Edits to a minibinder against an Actinomycetes ABM domain-containing protein

The target was an ABM domain-containing protein from Actinomycetes.

Target sequence: MITRTCEATVLSGLIDQFLEFLAAAVSRFPSRYPGLLDQEILVDAGSVLYVSRWRSEADLVEYAGAHWREQPVVLPDEGRFLAKPLVVRHFTSYGLTKI

Starting binder sequence: NEELGEEEYEDMSMADRFRYLNHKSMAAVLEIREEDPDGTDPEAQRRIDYYIDLKRDYYELAEAYARLGPDARVRARVN

Every structure and every change in binding described here was predicted by computer, not measured.

Mutant 1. Tyr20 to Asn with Ile52 to Lys was worth a look, because the pair greatly impaired predicted binding. On the binder's second helix, Tyr20 had only grazed target Gln71, while Ile52, on the third, had rested against target Arg80. The mutant had no reliable bound structure. A lysine beside that arginine may have brought repulsion, but the two edits were not tested separately.

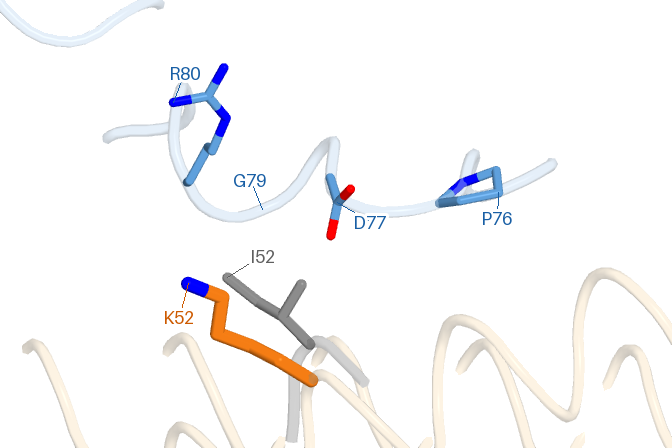
Binder Ile52 to Lys near target Asp77 and Arg80, with the old side chain in gray, the new one in orange and target residues in blue. Here and below, any dashes link polar atoms that lie close in one sampled model; the text goes by what most predictions agree on, which may be fewer bonds.

Mutant 2. The Met26 to Ser variant was compared with the running best, still the starting design, and its predicted binding was far worse. Met26 had reached from the second helix to target Val74, Gly79 and Leu82. Serine is too short to span that nonpolar patch, though this alone need not explain why the model could no longer place the binder with confidence.

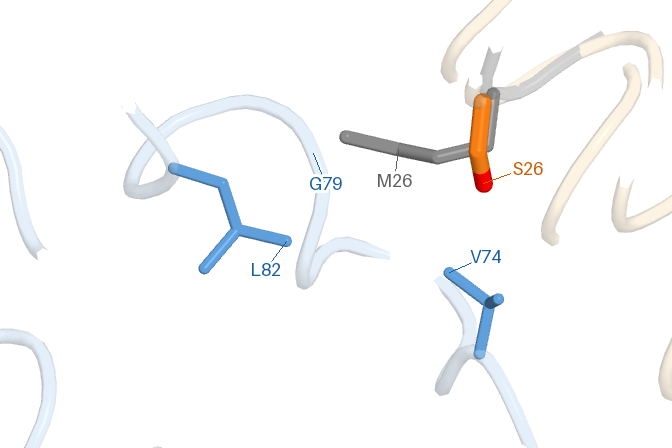
Binder Met26 to Ser, laid onto the earlier pose, near target Val74, Gly79 and Leu82.

Mutant 3. Met26 to Asn was predicted to bind about as strongly as the running best, and was not kept. Asparagine held on to target Val74 but gave up Gly79 and Leu82. Binder Lys55 also lost its contacts with target Val74 and Leu75, and binder Arg67 its packing against target Arg32. Apparently methionine's full reach was dispensable.

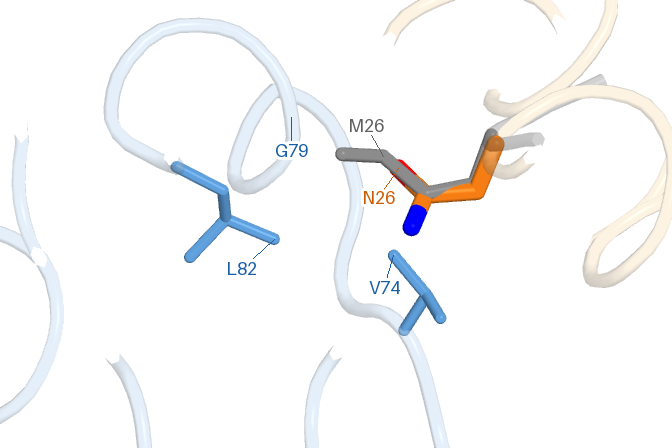
Binder Met26 to Asn near target Val74, Gly79 and Leu82.

Mutant 4. Met26 to Arg deserved a look, because it sharply weakened modelled binding. No dependable complex emerged. I would infer that a long, charged side chain was hard to accommodate against target Val74 and Leu82, where methionine had offered a nonpolar surface.

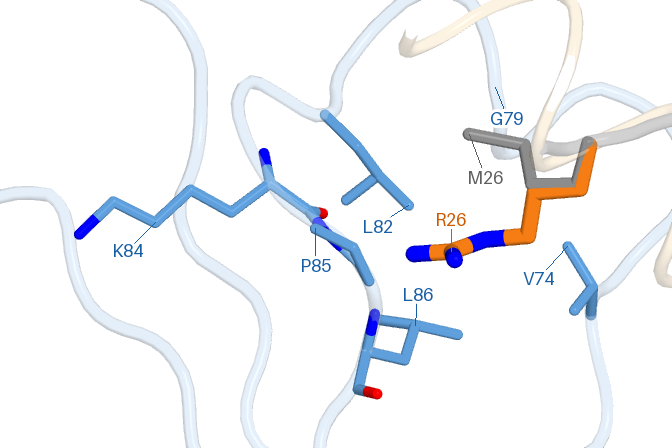
Binder Met26 to Arg, laid onto the earlier pose, near target Val74, Leu82 and Lys84.

Mutant 5. Set against the running best, the Arg19 to Lys variant had far worse predicted binding. From the second helix, Arg19 had hydrogen bonded to the backbone of target Glu62 and lain against Ala64 and Gly65. Lysine kept the charge, yet its binding mode was uncertain, suggesting that the reach and flat shape of arginine's guanidinium group mattered.

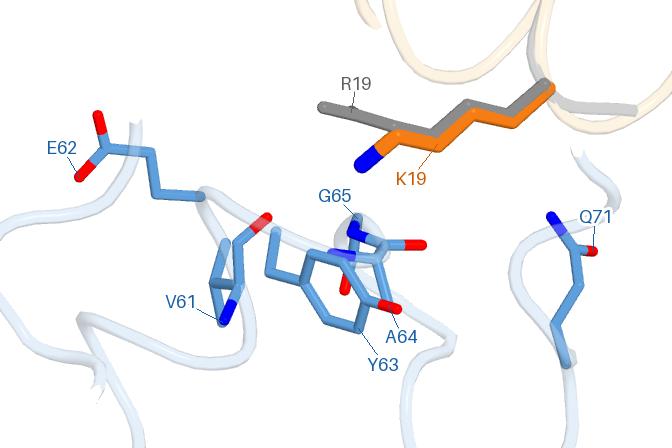
Binder Arg19 to Lys, laid onto the earlier pose, near target Glu62, Ala64 and Gly65.

Mutant 6. The variant combining Lys55 to Tyr and Arg67 to Lys was predicted to bind less strongly than the running best. On the third helix, Lys55 had touched target Val74 and hydrogen bonded to the backbone of Leu75 and Pro76, while binder Arg67 had leaned on target Arg32 despite their like charges. A bulky ring may have crowded the target loop, but without a trustworthy pose neither edit could be singled out.

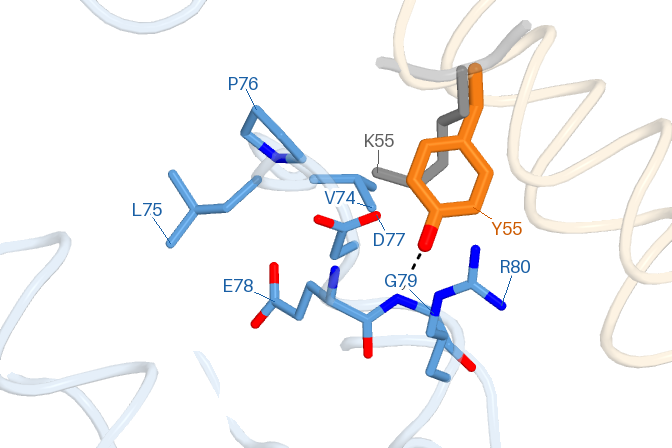
Binder Lys55 to Tyr near target Val74, Leu75 and Pro76.

Mutant 7. Asn22 to Met with Arg67 to Glu merited attention, because the pair badly impaired predicted binding and left the docking unresolved. Asn22, on the second helix, had hydrogen bonded to the backbone of target Val74, a role methionine's side chain cannot fill. Glutamate should in principle suit target Arg32, but any such benefit went unseen in this combination.

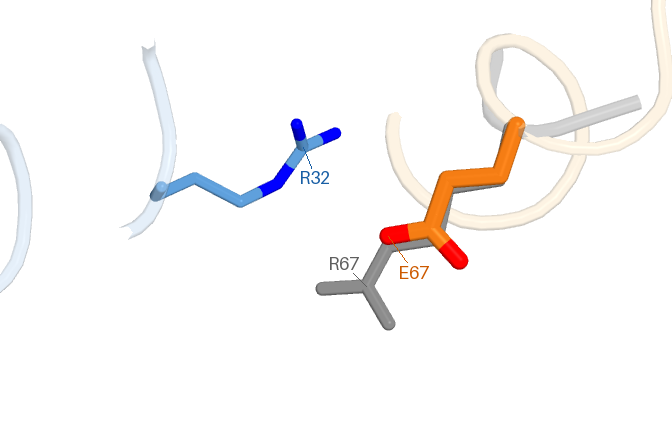
Binder Arg67 to Glu, laid onto the earlier pose, near target Arg32.

Mutant 8. When Arg19 to Leu with Arg33 to Asn was compared with the running best, its computed binding was far worse, with no settled pose. Arg33, on the second helix, had touched target Leu11 and hydrogen bonded to the backbone of Gly79 and Leu82. Asparagine probably could not reach that far, and leucine could not replace Arg19's bond to target Glu62. Either loss might have sufficed.

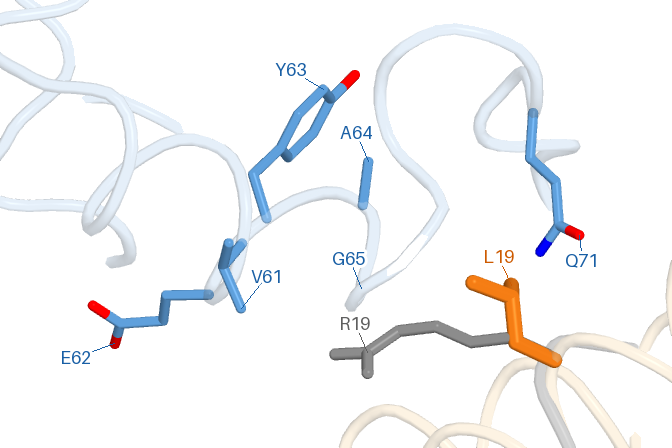
Binder Arg19 to Leu, laid onto the earlier pose, near target Glu62, Ala64 and Gly65.

Mutant 9. The variant carrying Arg33 to Met and Lys55 to Gln was expected to bind far less strongly than the running best. Methionine kept much of arginine's length but none of its side-chain hydrogen bond donors, and glutamine removed the charge beside target Leu75 and Pro76. The model found no convincing arrangement, and the blame could not be divided.

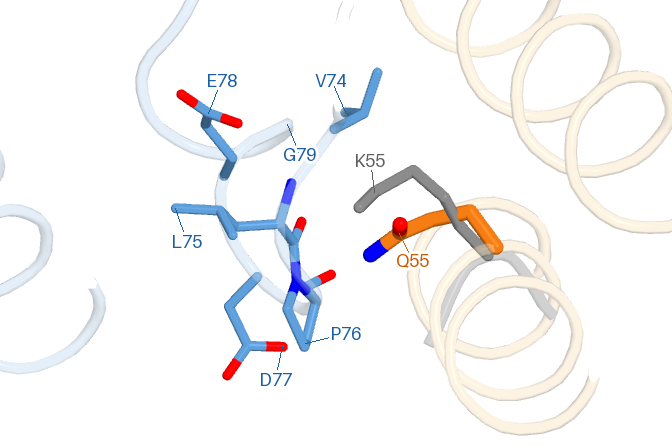
Binder Lys55 to Gln, laid onto the earlier pose, near target Val74, Leu75 and Pro76.

Mutant 10. Arg33 to Asn with Arg67 to Tyr was worth examining, because it greatly reduced predicted binding. Tyrosine removed a like charge near target Arg32, yet the pose was again unreliable. Three different pairings that replaced Arg33 had now fared badly, which pointed to its backbone hydrogen bonds without isolating them.

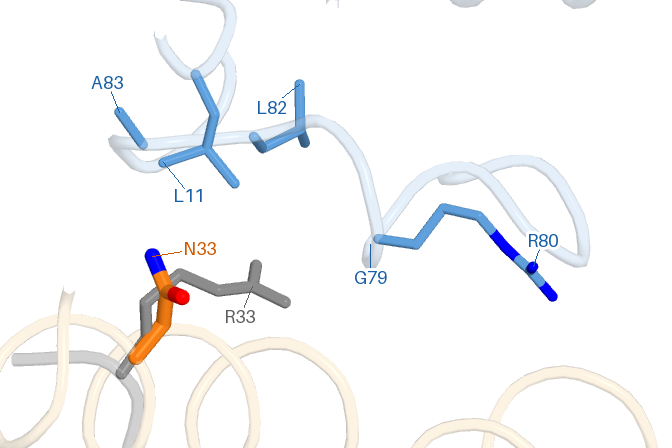
Binder Arg33 to Asn, laid onto the earlier pose, near target Leu11, Gly79 and Leu82.

Mutant 11. The Arg19 to Met variant was weighed against the running best, and its modelled binding was far worse, with no firm placement. Methionine might cover target Ala64 and Gly65, but could not donate a hydrogen bond to Glu62. Neither charge alone, as with lysine, nor a long nonpolar chain seemed able to stand in for arginine.

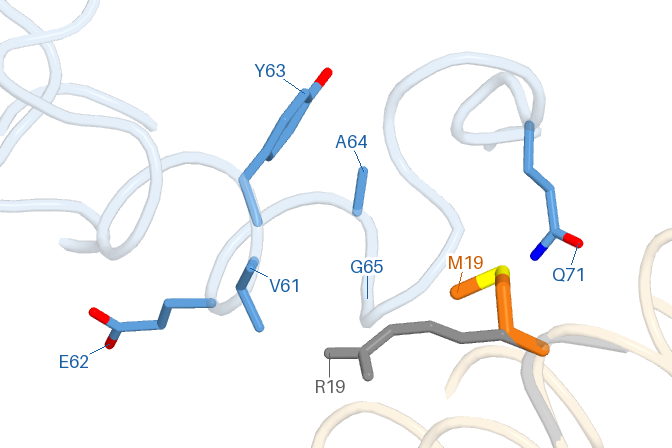
Binder Arg19 to Met, laid onto the earlier pose, near target Glu62, Ala64 and Gly65.

Mutant 12. Asn1 to Ile was predicted to bind much more weakly than the running best, and gave no credible complex. This terminal residue had made no lasting contact with the target, so contacts did not explain the result. The starting design's modelled pose may simply have been fragile, a reason to read the other steep losses cautiously.

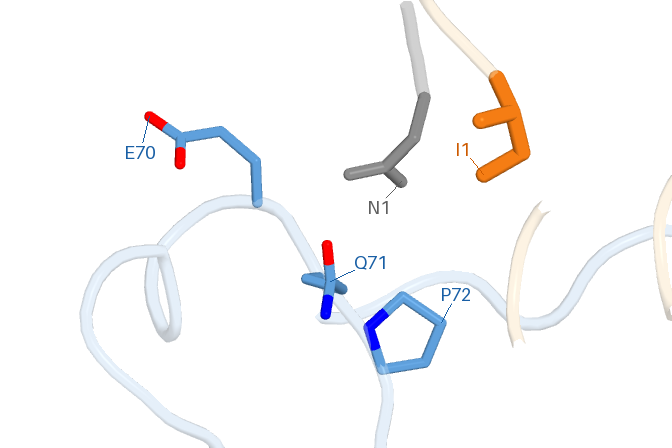
Binder Asn1 to Ile, laid onto the earlier pose, near target Glu70, Gln71 and Pro72.

Mutant 13. Met14 to Ile with Arg73 to Pro was worth a look, because it improved predicted binding, and it became the running best. Neither binder position, 14 in the second helix or 73 in a loop, consistently touched the target before or after. Some contacts even vanished, including binder Leu30's with target Leu82. The contacts offered no explanation, although proline may have stiffened the binder's loop.

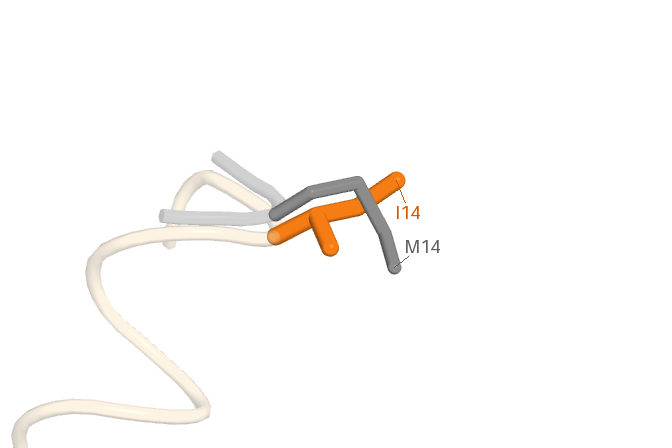
Binder Met14 to Ile, with no target residue close enough to be drawn.

Mutant 14. The Met26 to Ser variant was compared with the new running best. Its predicted binding was far better, and the edit was carried forward. Serine only brushed target Val74 and left Gly79 and Leu82 behind. Meanwhile binder Ile52 gained a contact with target Asp77, and binder Lys55 loosened from target Val74. The smaller residue may have let the helices settle differently. Since the same edit had done so poorly in mutant 2, its effect evidently depended on Ile14, Pro73 or both in the binder.

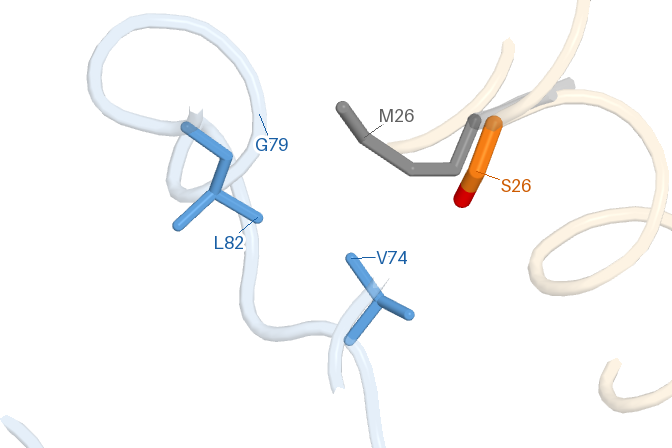
Binder Met26 to Ser near target Val74, Gly79 and Leu82.

Mutant 15. The variant with Glu2 to Phe, His23 to Phe and Lys55 to Ala was predicted to bind more strongly than the running best, and replaced it. In the N-terminal loop, Glu2 had had no stable contact, whereas Phe2 lay against target His67, Glu70 and Gln71. On the second helix, Phe23 covered target Gln71 and Pro72 as histidine had, but with a more hydrophobic ring. Ala55 gave up a faint touch on target Val74.

Elsewhere, binder Leu4 met target His67, binder Arg19 regained its bond to target Glu62, and binder Ser26 closed on target Val74, while binder Ile52 left target Asp77. Added nonpolar packing plausibly helped, but no single edit could take the credit.

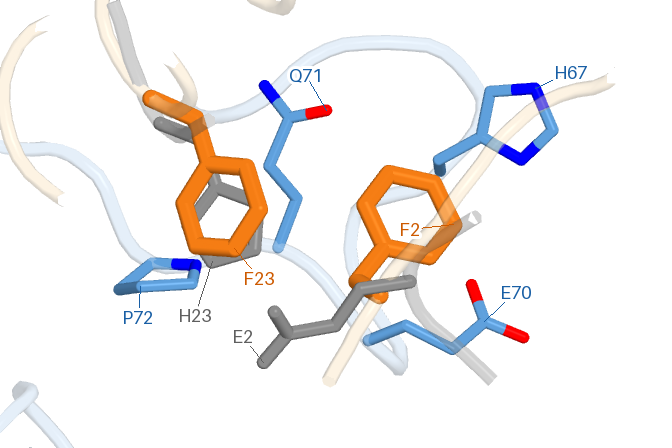
Binder Glu2 to Phe and His23 to Phe near target His67, Glu70, Gln71 and Pro72.

Mutant 16. Phe2 to Ala with Ile52 to Val was worth noting, because it left predicted binding essentially unchanged, and the running best stayed. Alanine lost all of Phe2's contacts, while valine kept isoleucine's packing on target Gly79 and Arg80 and added Asp77. Either the ring contributed little or the two edits offset each other.

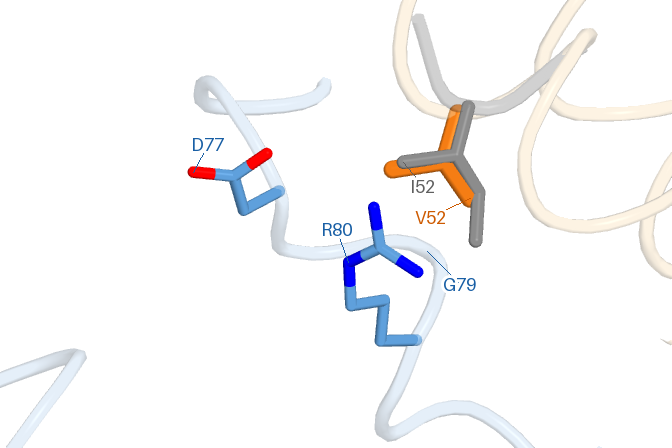
Binder Ile52 to Val near target Asp77, Gly79 and Arg80.

Mutant 17. The variant with Phe2 to Asn and Asn22 to His was set against the running best, and its computed binding was far worse, with no reliable pose. Because losing Phe2 had just been tolerated, I would suspect that histidine could not reproduce Asn22's hydrogen bond to the backbone of target Val74. That fit mutant 7, though neither mutant changed Asn22 alone.

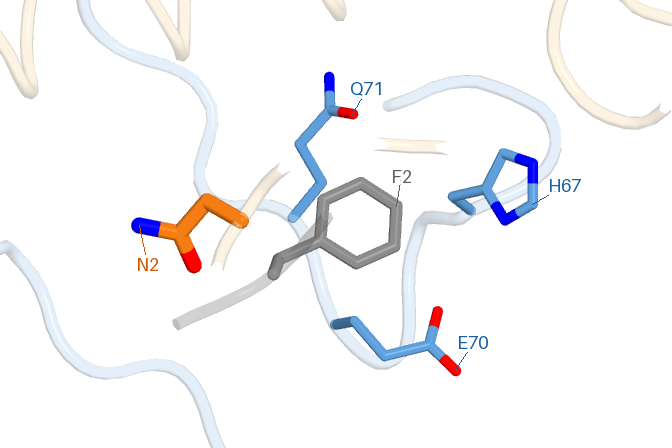
Binder Phe2 to Asn, laid onto the earlier pose, near target His67, Glu70 and Gln71.

The best design overall was mutant 15, which had a confidently modelled interface and far better predicted binding than the start. It carried Glu2 to Phe, Met14 to Ile, His23 to Phe, Met26 to Ser, Lys55 to Ala and Arg73 to Pro.

Final binder sequence: NFELGEEEYEDMSIADRFRYLNFKSSAAVLEIREEDPDGTDPEAQRRIDYYIDLARDYYELAEAYARLGPDAPVRARVN

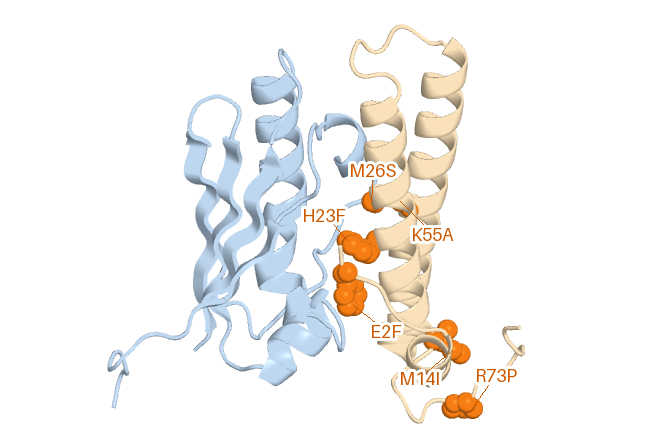
The whole final complex, with the target in pale blue, the binder in pale orange and side chains that differ from the start as orange spheres.

The predictions favored a binder that hydrogen bonded to the target's exposed backbone. The clearest case was arginine at binder position 19, facing target Glu62. Evidence from paired edits also supported binder Asn22, facing target Val74, and binder Arg33, facing target Gly79, Arg80 and Leu82.

Around these, the favored design used hydrophobic packing: binder Phe23 on target Gln71 and Pro72, binder Leu30 on target Leu82, Lys84 and Pro85, and binder Tyr59 on target Val73, Leu75 and Pro76. Binder position 52 suited isoleucine or valine, and the ring at position 2 appeared optional. Salt bridges joined binder Arg56 to target Asp77 and binder Glu63 to target Arg32, though these positions, like 30 and 59, were never varied.

Small residues were favored at binder positions 26 and 55, but serine helped only once Ile14 and Pro73 were present, and alanine arrived with other edits. The predictions argued against replacing binder Arg19, even with lysine, against arginine at position 26 and, less directly, against disturbing Asn22 or Arg33 or placing lysine at position 52 beside target Arg80.